User: The target is a sorbose subfamily IIB component of a PTS system from Holdemania.

Its sequence: MIRQVSVDDRLLHGQVAFYWTSYYNLDMILVLNDEAANDEFTKMILGLAKPREVRLQIAEVEAGFEIVRRQLESPDNVLIIVGSLFDANQVLEHFRELKTLNLGGLRMRPNGKVLNERTALTSEDIAICRRLLERKITITVRHSPEVAESLLTESVLKQL

The starting 63-residue minibinder: MIKLDLEGFSPREQRLLRRIADALDDLVEIISTDPELFSQFDVTPEELDNAVDAFDEYRRRRQ

The predicted pose of the binder on its target:
Amino acid sequence: MIRQVSVDDRLLHGQVAFYWTSYYNLDMILVLNDEAANDEFTKMILGLAKPREVRLQIAEVEAGFEIVRRQLESPDNVLIIVGSLFDANQVLEHFRELKTLNLGGLRMRPNGKVLNERTALTSEDIAICRRLLERKITITVRHSPEVAESLLTESVLKQL
Amino acid sequence: MIKLDLEGFSPREQRLLRRIADALDDLVEIISTDPELFSQFDVTPEELDNAVDAFDEYRRRRQ
């Protein structure tokens, strides 16, 4: 079962990974990111941030679709992490049964608009978010289960 | 905290280096502020120190 699809440009970092693992009782963390999947050093370092009893798999986005398909049918509790809204959209377009997306963190980029202290959205990101909302996908903003969840709505996007 | 000078790297390399540094910084902070939490990860303090040193070599190789 996919418990969350989260956008976090840091991918996996230990304290947050531990808190989500406890919150969802995760069996697996699946990182979908072409850059990380193709760099052995990055994979090794991200592996250090894995909680003891959780499986970590790092894969390219498109190659990872078969893994996601199997996990949708599995009783395992799975967290999917992607590094961008572009990649999140690819996953959600391919798996129409997924109806939620979490924004865990996106650092500032040129011409970005600040959403909160952990997340800034470019105009491309805003356009993606708007299209996802039109598809009735719920977009949450929550960097850690230790903080209250908030919603990203069209009215919030207009204020950016 | 790892001090990261990214001048001279491509945007793609900056993303990779930043992700690595952030992952290492997080574990370094955990070991100093919450050793009980650190024990929940498969890494030892010595392995973490070695990874930080290896990151310095990794950065030099890409420069």

Where is the site?

Advisor: Binder helix 1 runs across target R10, E35 and a hydrophobic stretch including I45 and L48. Helix 2 and the following loop meet target F18 and R52, while helix 3 covers target D39 and F41. All structures and outcomes here are computed, and none is measured.

User: Does binder L37→I improve affinity?

Advisor: No, predicted affinity is steady. In helix 2, leucine rests against target Q15 and F18, while isoleucine touches F18 and Y19, apparently an even trade. The starting design remains the incumbent, the best so far, on which the next step builds.

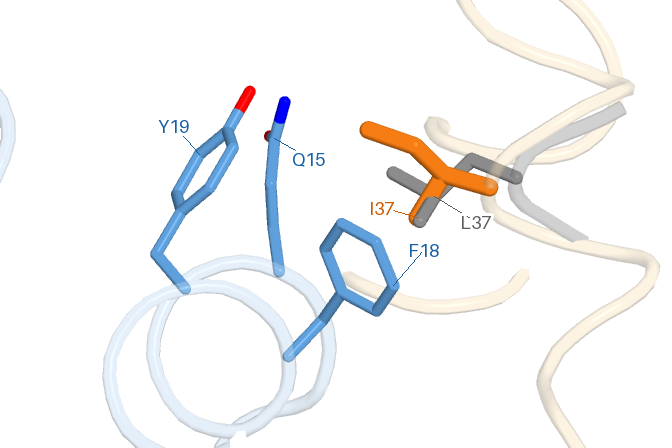
Binder L37→I near target Q15, F18 and Y19, with the old side chain gray, the new orange and target residues blue. These views use one predicted model apiece and draw its polar contacts as dashes; the description keeps to bonds found in a majority of the models.

User: With binder F41→M, is binding tightened or loosened?

Advisor: Loosened, by the look of the prediction. This loop phenylalanine touches target G14, F18, A49, K50 and P51. Methionine keeps only G14 and the backbone hydrogen bond to target R52, suggesting that a slim chain cannot replace the broad ring.

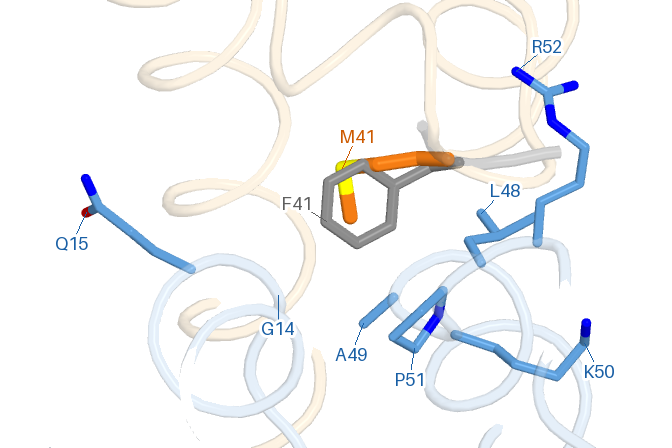
Binder F41→M near target G14, A49, K50, P51 and R52.

User: Does D22→S tend to improve or spoil binding?

Advisor: It tends to improve predicted binding, giving a new incumbent. The helix 1 aspartate forms salt bridges with target R10 and R107. Serine gives up both, staying against R10 and hydrogen-bonding to it. These contacts alone don't explain the gain.

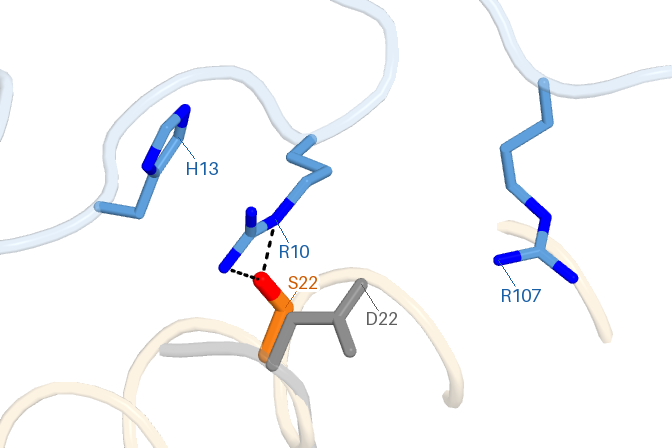
Binder D22→S near target R10, H13 and R107.

User: True or false: D42→N makes a weaker binder.

Advisor: True, it is predicted to be far weaker. The loop aspartate forms a salt bridge with target R52, whereas the variant cannot be placed reliably. Asparagine is similar in size but neutral, so the charge probably matters.

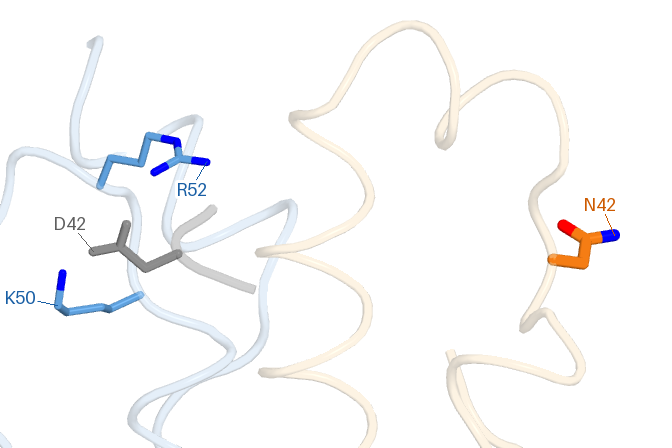
Binder D42→N, overlaid on the earlier pose, near target K50 and R52.

User: Does A51→L make the binder stickier?

Advisor: No, much less sticky in the model. This helix 3 alanine only grazes target F41, I45 and L48, and leucine yields no dependable arrangement. There may be too little room for a larger side chain.

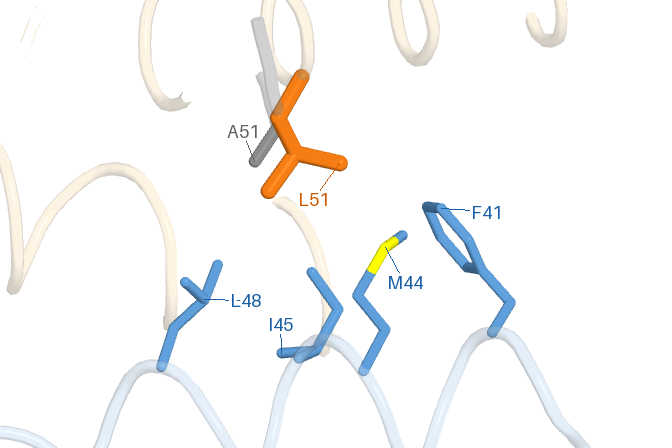
Binder A51→L near target F41, M44, I45 and L48.

User: Could F55→L boost binding?

Advisor: No, it sharply reduces predicted binding. The helix 3 phenylalanine lies against target F41, and with leucine the binder's placement is uncertain. Contact between the aromatic rings may be what is missing.

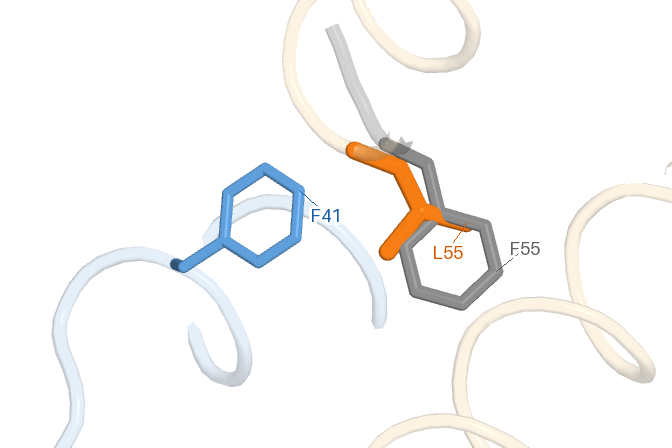
Binder F55→L beside target F41.

User: Does R19→F improve affinity?

Advisor: No, computed affinity drops steeply. From helix 1, arginine hydrogen-bonds to the target's D9 backbone, touches R10 and L11, and forms a salt bridge with E35. Phenylalanine retains only L11, and binder R18 also loses its packing against target R107. The rigid ring seems to fit poorly.

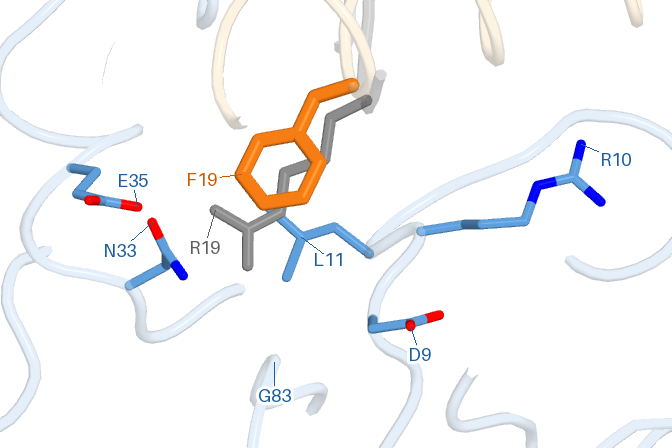
Binder R19→F near target D9, R10, L11 and E35.

User: With Y58→T, is binding tightened or loosened?

Advisor: Greatly loosened, according to the model. The helix 3 tyrosine sits against target D39 and F41 and hydrogen-bonds to D39. Threonine gives no trustworthy complex; it also has a hydroxyl, but probably lacks the reach.

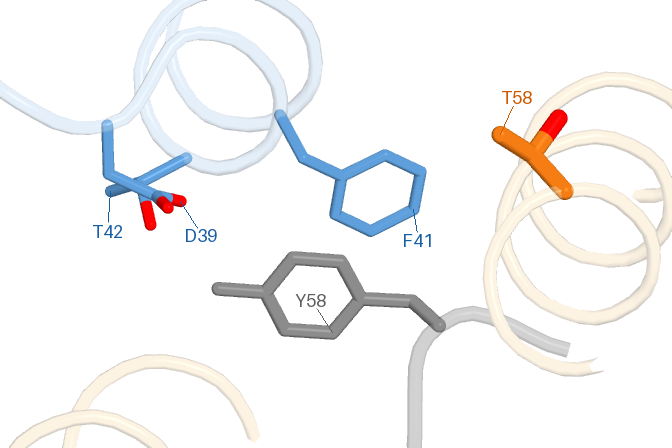
Binder Y58→T, overlaid on the earlier pose, near target D39, F41 and T42.

User: Does L24→N tend to improve or spoil binding?

Advisor: It is expected to spoil it badly. The helix 1 leucine meets target I45, while the variant finds no convincing position. A polar amide is likely a poor partner for that hydrocarbon side chain.

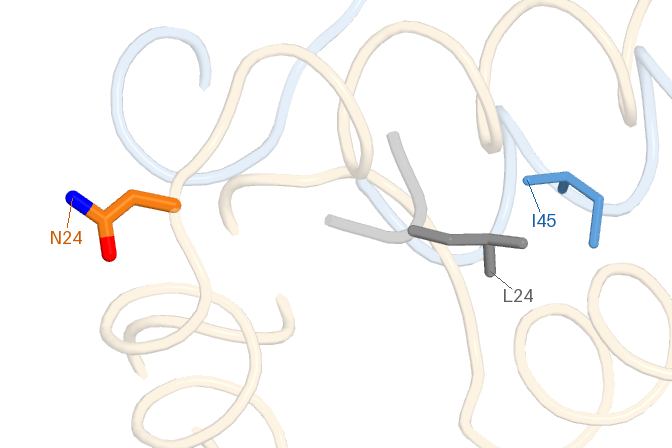
Binder L24→N, overlaid on the earlier pose, beside target I45.

User: True or false: R12→T makes a weaker binder.

Advisor: False, it becomes stronger in the prediction. Arginine in helix 1 touches target E35 without forming a salt bridge. Threonine keeps the contact and adds a hydrogen bond to E35, plausibly explaining the gain. The incumbent now carries D22→S and R12→T.

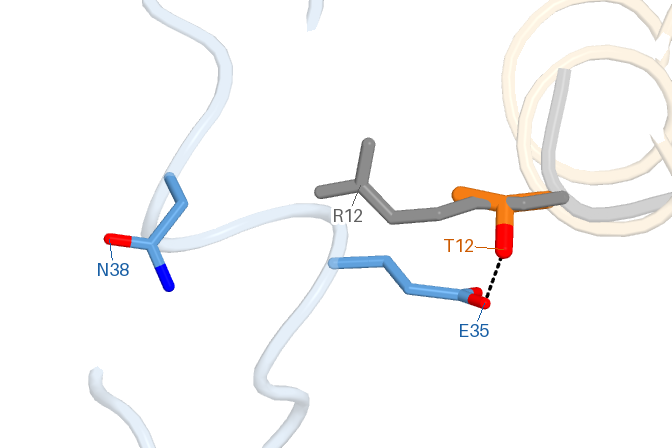
Binder R12→T near target E35 and N38.

User: Does L37→W make the binder stickier?

Advisor: No, it is modelled as far less sticky. Leucine fits against target Q15 and F18, but tryptophan leaves the docking unresolved. Since isoleucine is tolerated, bulk is the likely problem.

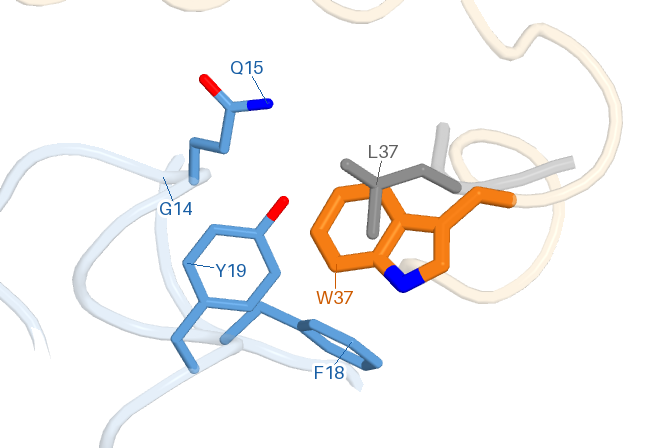
Binder L37→W, overlaid on the earlier pose, near target Q15, F18 and Y19.

User: Could L37→I boost binding in the current incumbent?

Advisor: No, predicted binding stays level. Isoleucine again keeps target F18 and exchanges Q15 for Y19, so similar size seems to give a similar fit. Leucine stays.

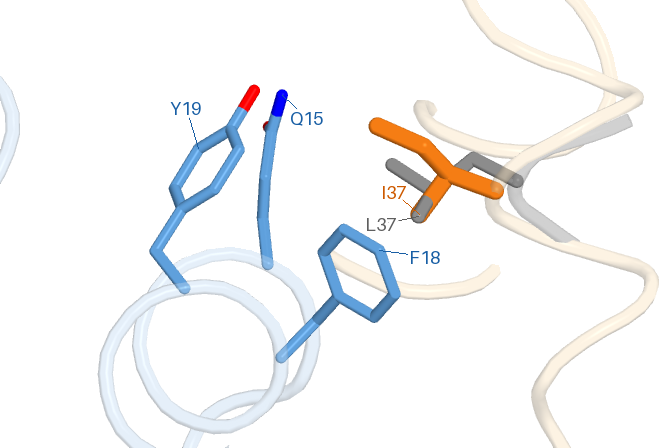
Binder L37→I near target Q15, F18 and Y19.

User: Does A54→W improve affinity?

Advisor: No, expected affinity falls heavily. This helix 3 alanine lies directly against target F41, and the variant has no well-defined placement. A large ring probably crowds that close approach.

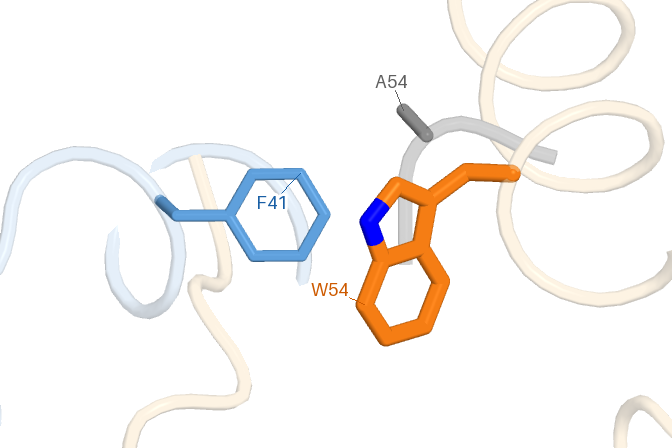
Binder A54→W, overlaid on the earlier pose, beside target F41.

User: With F55→I, is binding tightened or loosened?

Advisor: Much loosened, going by the prediction. Phenylalanine contacts target F41, while isoleucine, like leucine, gives no reliable complex. Together they suggest that hydrophobicity is insufficient here without the ring's size or shape.

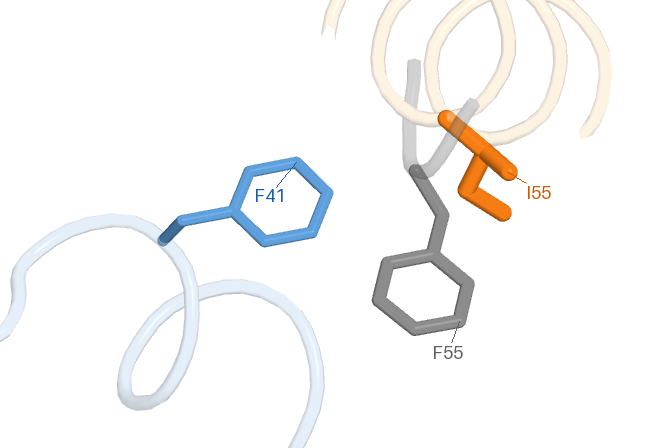
Binder F55→I, overlaid on the earlier pose, beside target F41.

User: Does R19→V tend to improve or spoil binding?

Advisor: It tends to improve modelled binding, and joins the incumbent. Valine loses arginine's hydrogen bond to target D9 and salt bridge with E35, but keeps R10 and L11 and adds L46. Phenylalanine loses the same polar links and fares far worse, so the benefit probably comes from a compact hydrophobic fit.

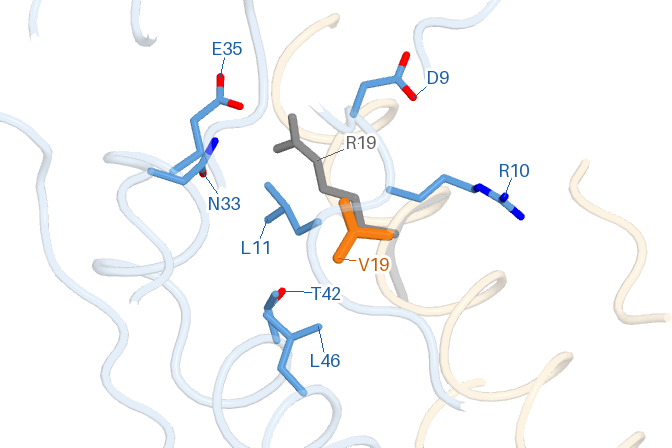
Binder R19→V near target D9, R10, L11, E35 and L46.

User: True or false: binder F41→Q weakens binding.

Advisor: True, predicted binding becomes far weaker. In the incumbent, the ring touches target G14, A49, K50 and P51, and the backbone hydrogen-bonds to R52. With glutamine, no credible pose emerges. As with methionine, a flexible chain seems a poor substitute for the ring, and polarity may add to the cost.

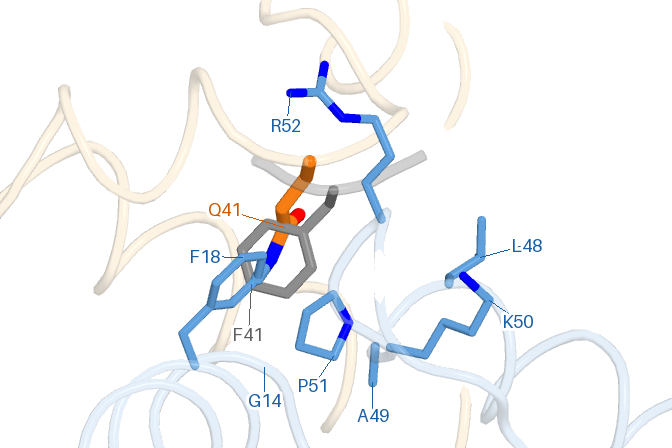
Binder F41→Q near target G14, A49, K50, P51 and R52.

User: Does L37→I make the binder stickier with V19 present?

Advisor: No, about equally sticky in the model. Isoleucine keeps target F18 and trades Q15 for Y19, while binder F41 regains contact with target F18. This brings no clear advantage, so the incumbent stands.

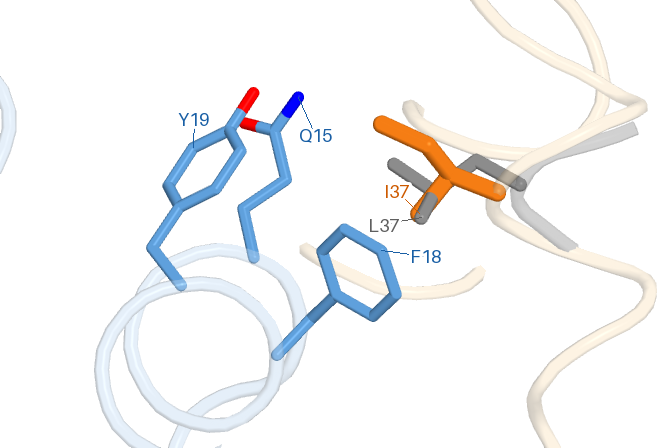
Binder L37→I near target Q15, F18 and Y19.

User: Which design is best overall?

Advisor: The one carrying R12→T, R19→V and D22→S, all in helix 1. It is predicted to bind far better than the start, with a confidently modelled interface.

Its sequence: MIKLDLEGFSPTEQRLLRVIASALDDLVEIISTDPELFSQFDVTPEELDNAVDAFDEYRRRRQ

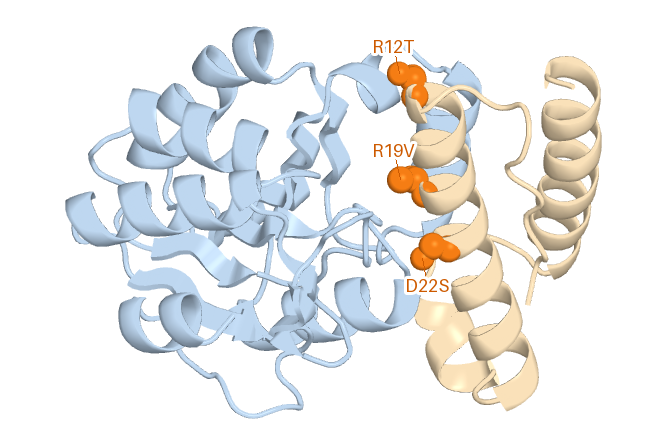
The whole final complex, with the target pale blue, the binder pale orange and the side chains of R12→T, R19→V and D22→S as orange spheres.

User: What does this target want from a binder?

Advisor: On binder helix 1, the predictions favor compact side chains at three positions: hydroxyl-bearing T12 and S22 to hydrogen-bond with target E35 and R10, and hydrophobic V19 against target L11 and L46. They also favor nonpolar L24 against target I45.

In helix 2 and the loop, they favor leucine or isoleucine at 37 beside target F18, an aromatic ring at 41, and a negative charge at 42 facing target R52. In helix 3, they favor small A51 and A54 with aromatic F55 and Y58 around target F41, the tyrosine also hydrogen-bonding to target D39.

They disfavor extra bulk at binder positions 37, 51 and 54, phenylalanine at 19, a polar amide at 24, neutralizing 42, and removing the rings at 41, 55 or 58. Salt bridges need judging individually: the one at 42 appears important, while those at 19 and 22 can give way to a suitable smaller residue.